# Fitting a nanobody to a DUF2383 protein

The surface this nanobody covered was a set of helices on a DUF2383 domain-containing protein from Bacteroidota. Glutamates, arginines and a lysine lay among exposed leucines and isoleucines, mixing charged and oily chemistry in one site.

Target: MKYTKEVSEKLNDLLTKNYDAEAGYKLAKDKVNSSRIKDFFTDQAQERYNFGHELKEEIRNYGESPDKGTSLKGDAHRTWMKFKSAFSTNNEEAILEEAIRGEKTALEEYNSIISETALPPSTKNMLTSHRNTILNSLSRVTAMEEIA

Starting nanobody: EVQLVESGGGVVQPGGSLRLSCAASGFTLSDYVMYWYRQAAGIERELIAYISKDGSTAYVDSVKGRFTISRDNSENTMYLQMNSLRAEDTGLYYCARDLTPKEEPSRRRGRGFHWGQGTLVTVSS

Co-folded model of the target and the binder:
């Protein structure tokens, strides 16, 4: 497999997962009562949307095509399926716990790709910036769970 | 039984250094994602650093460049080397282990980790 295609496939995997996370956070904000948690989920949805745009630009810079922005419920959705089912409990604590789980999974996914030695510097810098943002998000959601 | 024991905290002047230890028992440390958190008086715990199973590390901006996570698998111990300490670094420092999917159903919600008891770091003149 050509190097640019291999990297672009990994970026497309992240793109799909970020769009799923964005959708999850948009739904979750309507299921919580706390304005503080609603604002946090709104911010997370926007950040994941922004990550998706950056990933698409990088994929295009490789001469490859970004996957369509509408994932059709692939394997990436399994983490966020538990997030969606927490909405039916109408339980803010359960929703925050699933957000923590999603953020931990996202950290592992980004870190796995960043640790590959074949990434160009521009791609590695972009993914590192995304990973650091996710780390800060995990810190914030952990703090919200302590209050709840 | 899973147990995490932090040590190495103490009183240090601004600009000083400390090395914290997190001794793990009841599990193999390198099989899990491990975290460092800290908590200043009157505020929530703050995630500061993380080490993945493969040894990759990440840090929040407030400690990046000053703090370094490492681990010694033969001693089943994780470390936090803290340099250029500031008054704002004062607090209780906790290590934490990720939960497995099997552990999550059996625990109260609001606890996403196995926590140690913490070690106190005081940065003052």
């Amino acid at each position: 497999m050509k190097y640019t295609k291999e990297v672009s496939e990994k970026l497309n995997d992240l793109l799909t997962k970020n769009y799923d996370a964005e959708a999850g956070y948009k739904l979750a904000k309507d299921k919580v009562n706390s304005s503080r948690i609603k604002d946090f989920f709104t911010d997370q949805a926007q950040e994941r949307y922004n990550f998706g745009h950056e990933l698409k630009e990088e994929i295009r810079n490789y001469g490859e095509s970004p996957d369509k922005g509408t994932s059709l419920k692939g394997d990436a959705h399994r983490t966020w399926m538990k997030f969606k089912s927490a909405f039916s409990t109408n339980n803010e604590e359960a929703i925050l716990e699933e957000a923590i789980r999603g953020e931990k999974t996202a950290l592992e996914e980004y870190n796995s790709i960043i640790s590959e030695t074949a990434l160009p510097p521009s791609t590695k810098n972009m993914l590192t910036s995304h990973r650091n943002t996710i780390l800060n998000s995990l810190s914030r959601v952990t703090a919200m769970e302590e209050i709840a | 039984e899973v147990q995490l024991v932090e040590s190495g905290g103490g009183v240090v002047q601004p600009g000083g250094s400390l090395r914290l230890s997190c001794a793990a028992s009841g599990f193999t440390l390198s099989d899990y994602v491990m975290y460092w958190y800290r908590q200043a008086a009157g505020i929530e715990r703050e995630l500061i650093a993380y080490i993945s199973k493969d040894g990759s590390t990440a840090y929040v901006d407030s400690v990046k460049g000053r703090f370094t996570i490492s681990r010694d698998n033969s001693e089943n111990t994780m470390y936090l080397q803290m340099n250029s300490l500031r008054a704002e670094d004062t607090g209780l420092y906790y290590c934490a282990r990720d939960l497995t999917p099997k552990e999550e159903p059996s625990r109260r919600r609001g606890r996403g980790f196995h926590w140690g008891q913490g070690t106190l770091v005081t940065v003052s003149s």

Every structure and outcome here came from prediction, and none was measured. Each step applied several substitutions to the parent, the best design up to that point. Numbering runs sequentially along each chain, without an antibody scheme, and CDR1 to CDR3 are the nanobody's binding loops.

Step 1. M34S, A58N and K102E changed one residue in each loop. Only Ala58, in CDR2, had held a steady contact, against target Arg131. Predicted affinity fell sharply. The nanobody could not be placed reliably, so no new contacts were available to explain the loss.

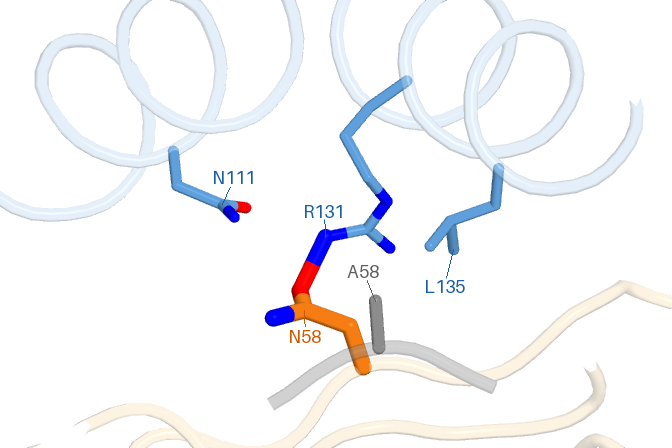
A58N is shown near target Asn111, Arg131 and Leu135, with the old side chain gray, the new one orange and target residues blue. In every panel, a dashed line is a polar contact in that particular model; a bond that most other predictions lack is treated as absent in the text.

Step 2. Y50M replaced a CDR2 ring lying against target Leu107 and Leu135. In CDR3, R109N replaced an arginine that grazed target Glu145, and G112W a glycine whose backbone hydrogen-bonded to target Lys104. The combination was predicted to be harmful. Its binding position was uncertain, though lost aromatic packing or tryptophan's bulk could have been responsible.

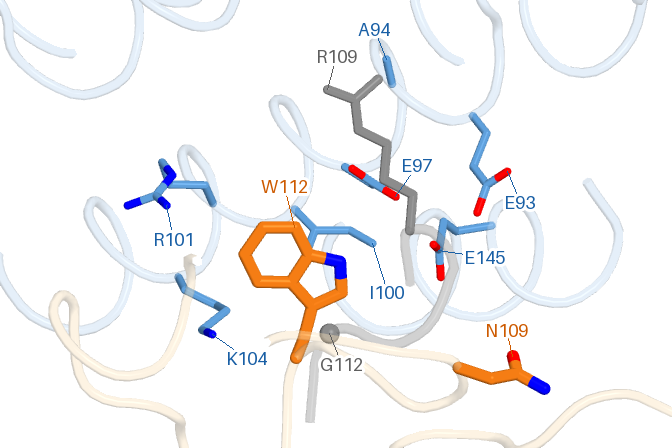
G112W and R109N appear with target Glu97, Ile100, Lys104 and Glu145.

Step 3. A58Q and G110Y enlarged two small binder residues: Ala58, resting on target Arg131, and CDR3's Gly110, which brushed target Glu145. The calculation strongly disfavored the pair. No dependable complex emerged, leaving crowding at either site as only a guess.

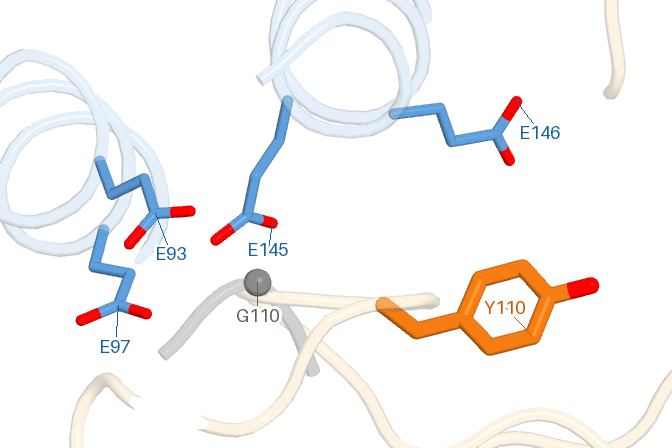
G110Y is drawn with target Glu93, Glu97, Glu145 and Glu146.

Step 4. T57F, R109Y and G112E came next. Binder Thr57, in CDR2, had skimmed target Arg131, Arg109 had skimmed target Glu145, and Gly112 had made its backbone bond to target Lys104. The predicted effect was negative, and the modelled arrangement was too doubtful to show why.

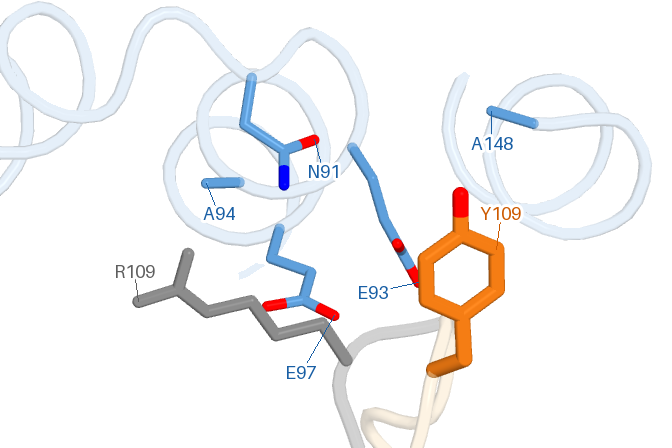
R109Y is shown beside target Glu93, Ala94 and Glu97.

Step 5. D98P, G110F and F113M all lay in CDR3. Binder Asp98 had formed a salt bridge with target Lys104 while sitting near the like-charged target Glu108. Phe113 had leaned on that same lysine, and Gly110 had lightly touched target Glu145. This variant was inferior by the score and had no trustworthy placement. Proline would have removed the salt bridge and restricted the backbone, either of which might have mattered.

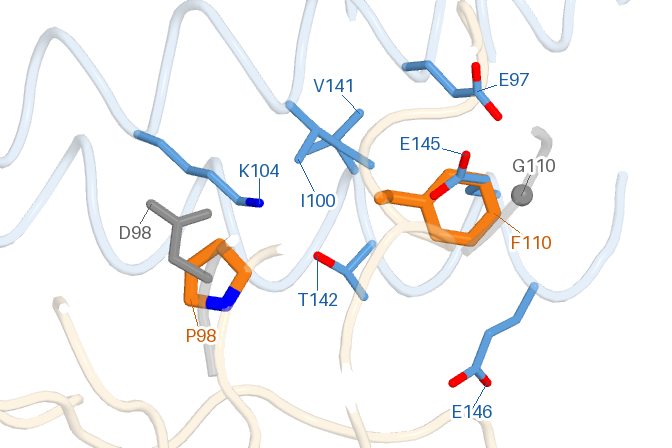
G110F and D98P are overlaid on the parent's pose, near target Lys104, Thr142 and Glu145.

Step 6. S56T and A58I altered CDR2, where Ser56 had just reached target Asn111 and Ser115, and Ala58 had met target Arg131. Predicted affinity rose, and both substitutions entered the parent. Thr56 made no steady contact, but Ile58 nestled against target Asn111, Arg131 and Leu135. Its branched hydrocarbon probably suited the leucine and the arginine's stem better than the amides tried earlier, although it was never tested alone. Elsewhere, binder Tyr50 gained a hydrogen bond to target Glu108 and binder Arg111 settled on target Leu96 and Ile100, while binder Tyr35 and Arg45 each lost a contact.

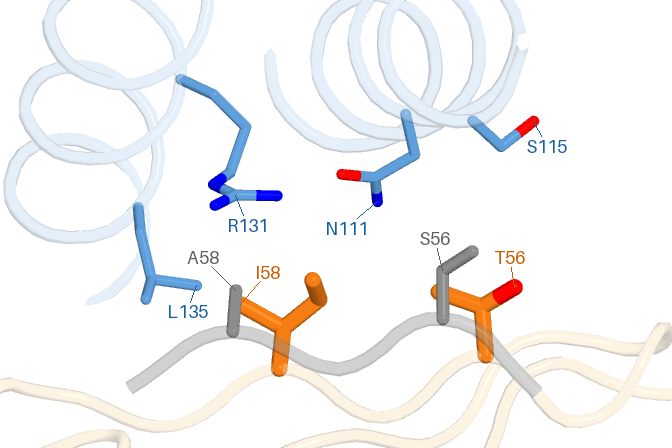
A58I and S56T appear with target Asn111, Ser115, Arg131 and Leu135.

Step 7. I58Y replaced the isoleucine touching target Asn111, Arg131 and Leu135, while E104Q neutralized a CDR3 glutamate near the like-charged target Glu98. The pair was predicted to be very harmful. No reliable binding position was found; perhaps tyrosine was too large for the space isoleucine had filled.

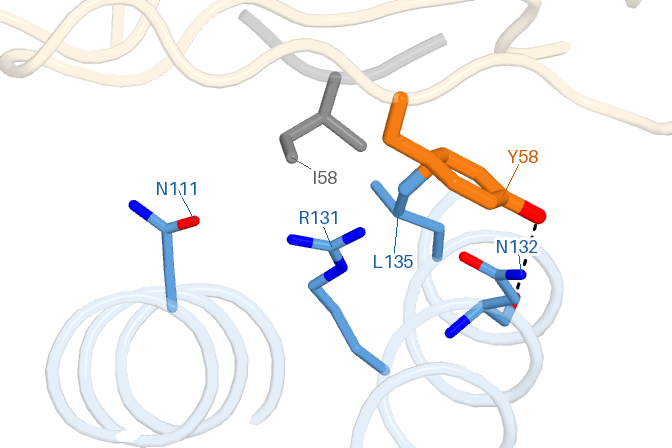
I58Y is drawn among target Asn111, Arg131, Asn132 and Leu135.

Step 8. S52G, G112L and F113Y were made together. Binder Ser52, in CDR2, had grazed target Glu108, Gly112 had offered only its backbone to target Lys104, and Phe113 had lain against that lysine and target Thr142. The calculation favored the trio, which was carried forward. Leu112 kept the backbone bond and added packing against target Glu97, Ile100 and Arg101. Tyr113 retained the old ring's contacts, and Gly52 had no steady partner. Covering Ile100 and the carbon stems of its charged neighbors plausibly outweighed the loss of binder Tyr50's bond to target Glu108 and of binder Arg111's contacts with target Glu93 and Leu96.

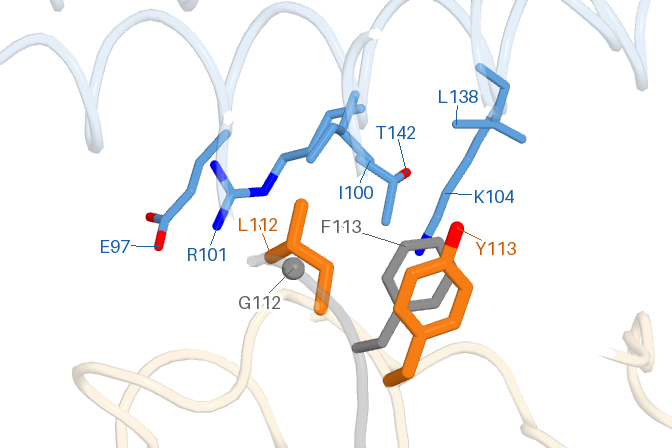
F113Y and G112L are shown with target Glu97, Ile100, Arg101, Lys104 and Thr142.

Step 9. V33H changed a CDR1 valine in faint contact with target Glu108, E104W a glutamate now salt-bridged to target Arg101, and Y113E the ring against target Lys104 and Thr142. Predicted affinity fell. His33 pressed on target Glu108, Trp104 rested on target Arg101, and Glu113 paired with target Lys104. These contacts, with others gained elsewhere, apparently did not repay the lost bridge and aromatic packing.

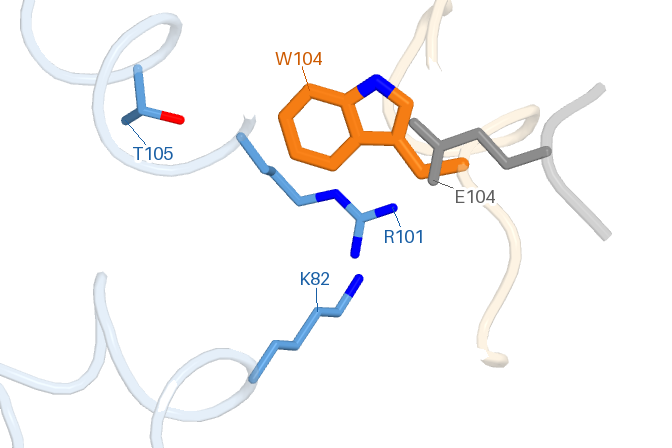
E104W appears with target Lys82, Arg101 and Thr105.

Step 10. M34S in CDR1, with S106Q and R108K in CDR3, changed residues that had no steady hold on the target. The set was predicted to be helpful and became part of the parent. Among the new residues, only Lys108 reached the target, brushing its Glu93 and Glu145. However, binder Arg109 now lay against target Glu146 and hydrogen-bonded to its backbone, and the backbone of binder Gly110 bonded to target Glu145. The benefit may therefore have been indirect, through a resettled CDR3.

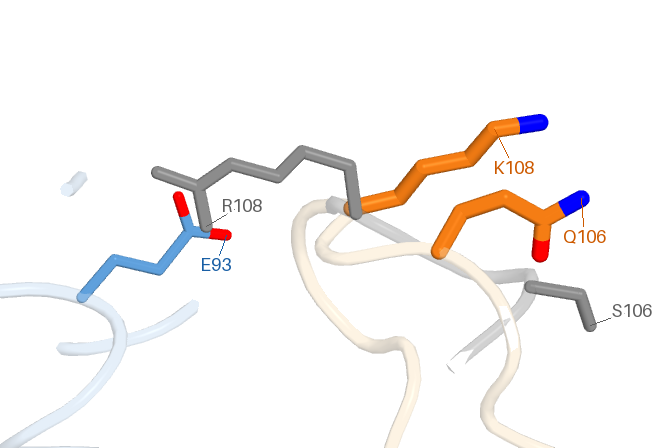
R108K and S106Q are shown near target Glu93, with the old binder overlaid on the new pose.

Step 11. D54T, I58T and L112I followed. Binder Asp54, in CDR2, had skimmed target Ser115, Ile58 had sat against target Arg131 and Leu135, and Leu112 had covered target Glu97, Ile100 and Arg101. The predicted effect was strongly negative, with no credible complex to inspect. Threonine offered less oily surface at 58, and isoleucine's branching next to the backbone may have fitted poorly at 112.

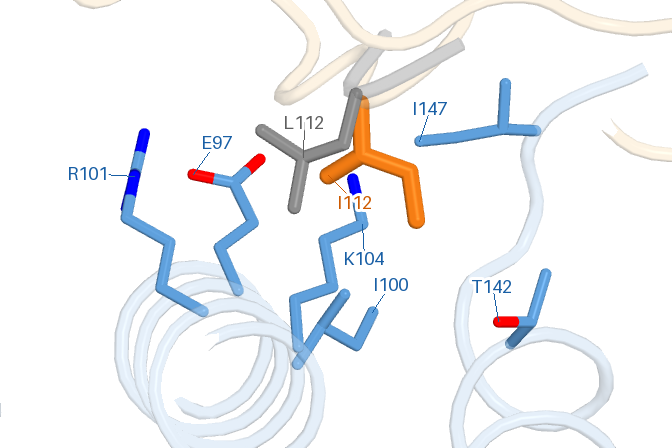
L112I is drawn with target Glu97, Ile100, Arg101 and Lys104.

Step 12. E104W, R111H and L112D replaced CDR3 residues that had, respectively, bridged to target Arg101, bridged to target Glu97 and covered the patch around target Ile100. The variant was far inferior by the score. Its position was unresolved, but giving up both bridges and putting an acid near target Glu97 were plausible costs.

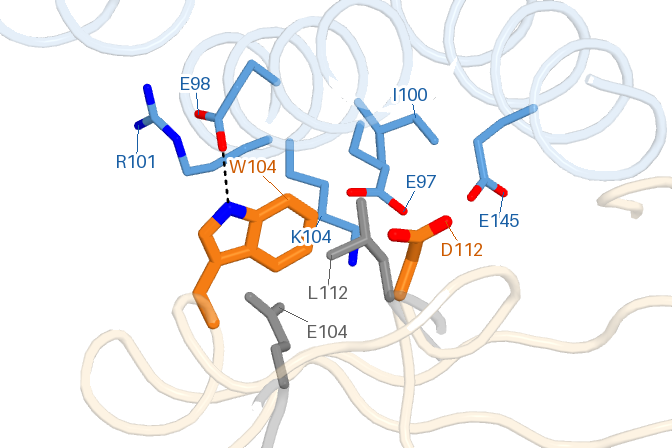
L112D and E104W appear beside target Glu97, Glu98, Ile100 and Arg101.

Step 13. Y50F, G110N and L112F were combined. Binder Tyr50 had hydrogen-bonded to target Asn111 while lying on target Leu107 and Leu135, Gly110 had bonded through its backbone to target Glu145, and Leu112 had occupied the patch around target Ile100. Predicted affinity fell steeply, and the docking was unreliable. The missing tyrosine hydroxyl or the extra bulk in CDR3 could have contributed.

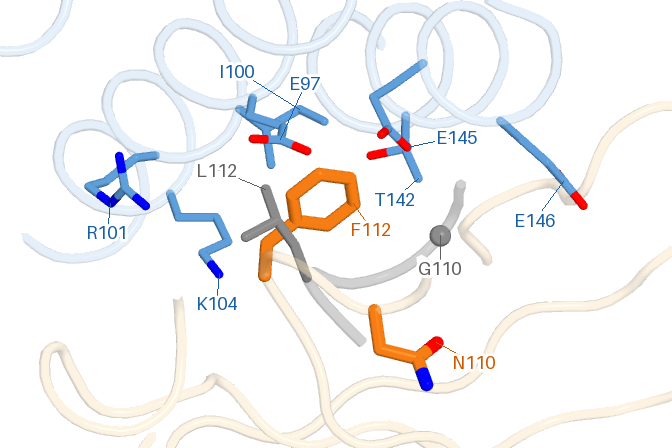
L112F and G110N are shown with target Ile100, Lys104, Glu145 and Glu146.

Step 14. T56S trimmed a threonine by then resting on target Asn111, E104Q neutralized the partner of target Arg101, and L112G removed the side chain over target Ile100. The calculation heavily disfavored this set. Ser56 hydrogen-bonded to target Asn111, but Gln104 made no steady contact and Gly112 kept only its backbone bond. Binder Tyr50 also lost its bond to target Asn111, and binder Arg107 its bridge to target Glu97. A looser CDR3 grip seemed the likeliest cause.

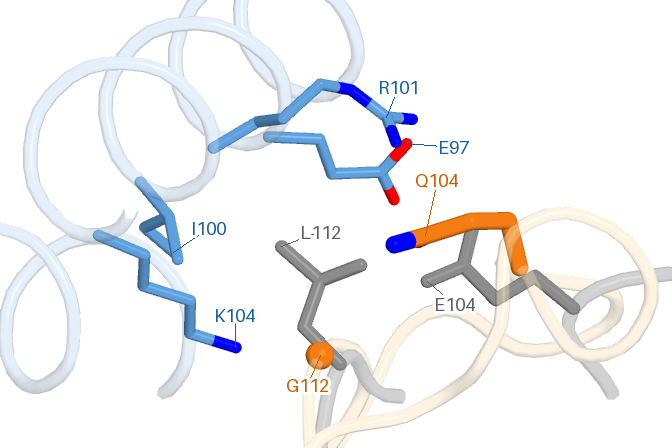
L112G and E104Q are drawn with target Glu97, Ile100, Arg101 and Lys104.

Step 15. E104N, K108H and L112V altered the glutamate bridging to target Arg101, the lysine brushing target Glu93 and Glu145, and the leucine over target Ile100. Together they were predicted to be very harmful. Val112 kept leucine's partners and His108 grazed target Glu93 and Glu97, but Asn104 held nothing steadily. Binder Arg107 came near the like-charged target Arg101, Arg109 let go of target Glu146, and Tyr113 lost a hydrogen bond to target Thr142. Trading attraction for repulsion at Arg101 probably contributed.

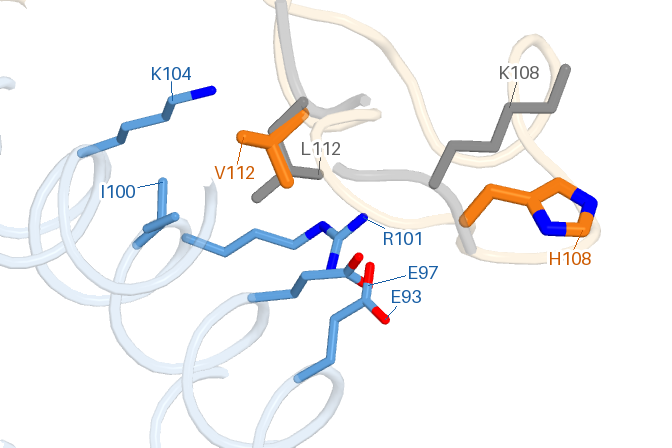
L112V and K108H appear with target Glu93, Glu97, Ile100 and Arg101.

The best design came from step 10 and was far superior to the start by the score, with a confidently predicted interface. It carried M34S, S52G, S56T, A58I, S106Q, R108K, G112L and F113Y.

Final nanobody: EVQLVESGGGVVQPGGSLRLSCAASGFTLSDYVSYWYRQAAGIERELIAYIGKDGTTIYVDSVKGRFTISRDNSENTMYLQMNSLRAEDTGLYYCARDLTPKEEPQRKRGRLYHWGQGTLVTVSS

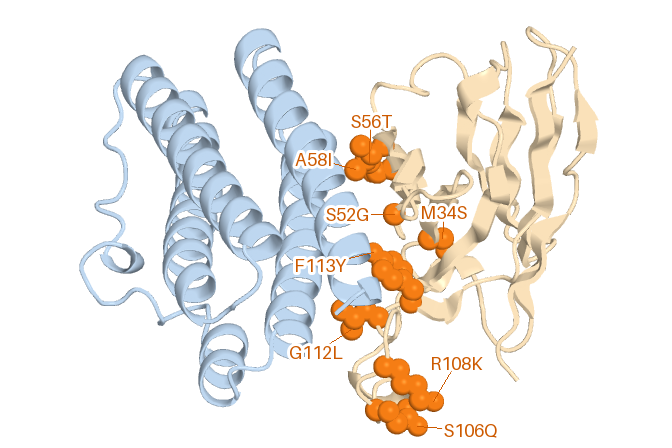
The final complex shows the target in pale blue and the binder in pale orange, with side chains that differ from the start as orange spheres.

What did this target want from a binder? Because substitutions always came in groups, preferences at single positions remained inferences. The predictions favored two hydrocarbon anchors: binder Ile58 against target Arg131 and Leu135, and binder Leu112 across target Glu97, Ile100 and Arg101. Tyrosines at binder positions 50 and 113 combined ring packing with hydrogen bonds to target Asn111 and Thr142, while framework Tyr37, Glu44 and Leu47 covered the target's last helix.

Around these, the calculation favored complementary charges: binder Glu44, Asp98 and Glu104 facing target Arg36, Lys104 and Arg101, respectively, and binder Arg107 and Arg111 facing target Glu97. It disfavored every variant that put a polar or aromatic residue at binder position 58, enlarged Gly110, removed the acid at 104, or exchanged Leu112, even for a close relative.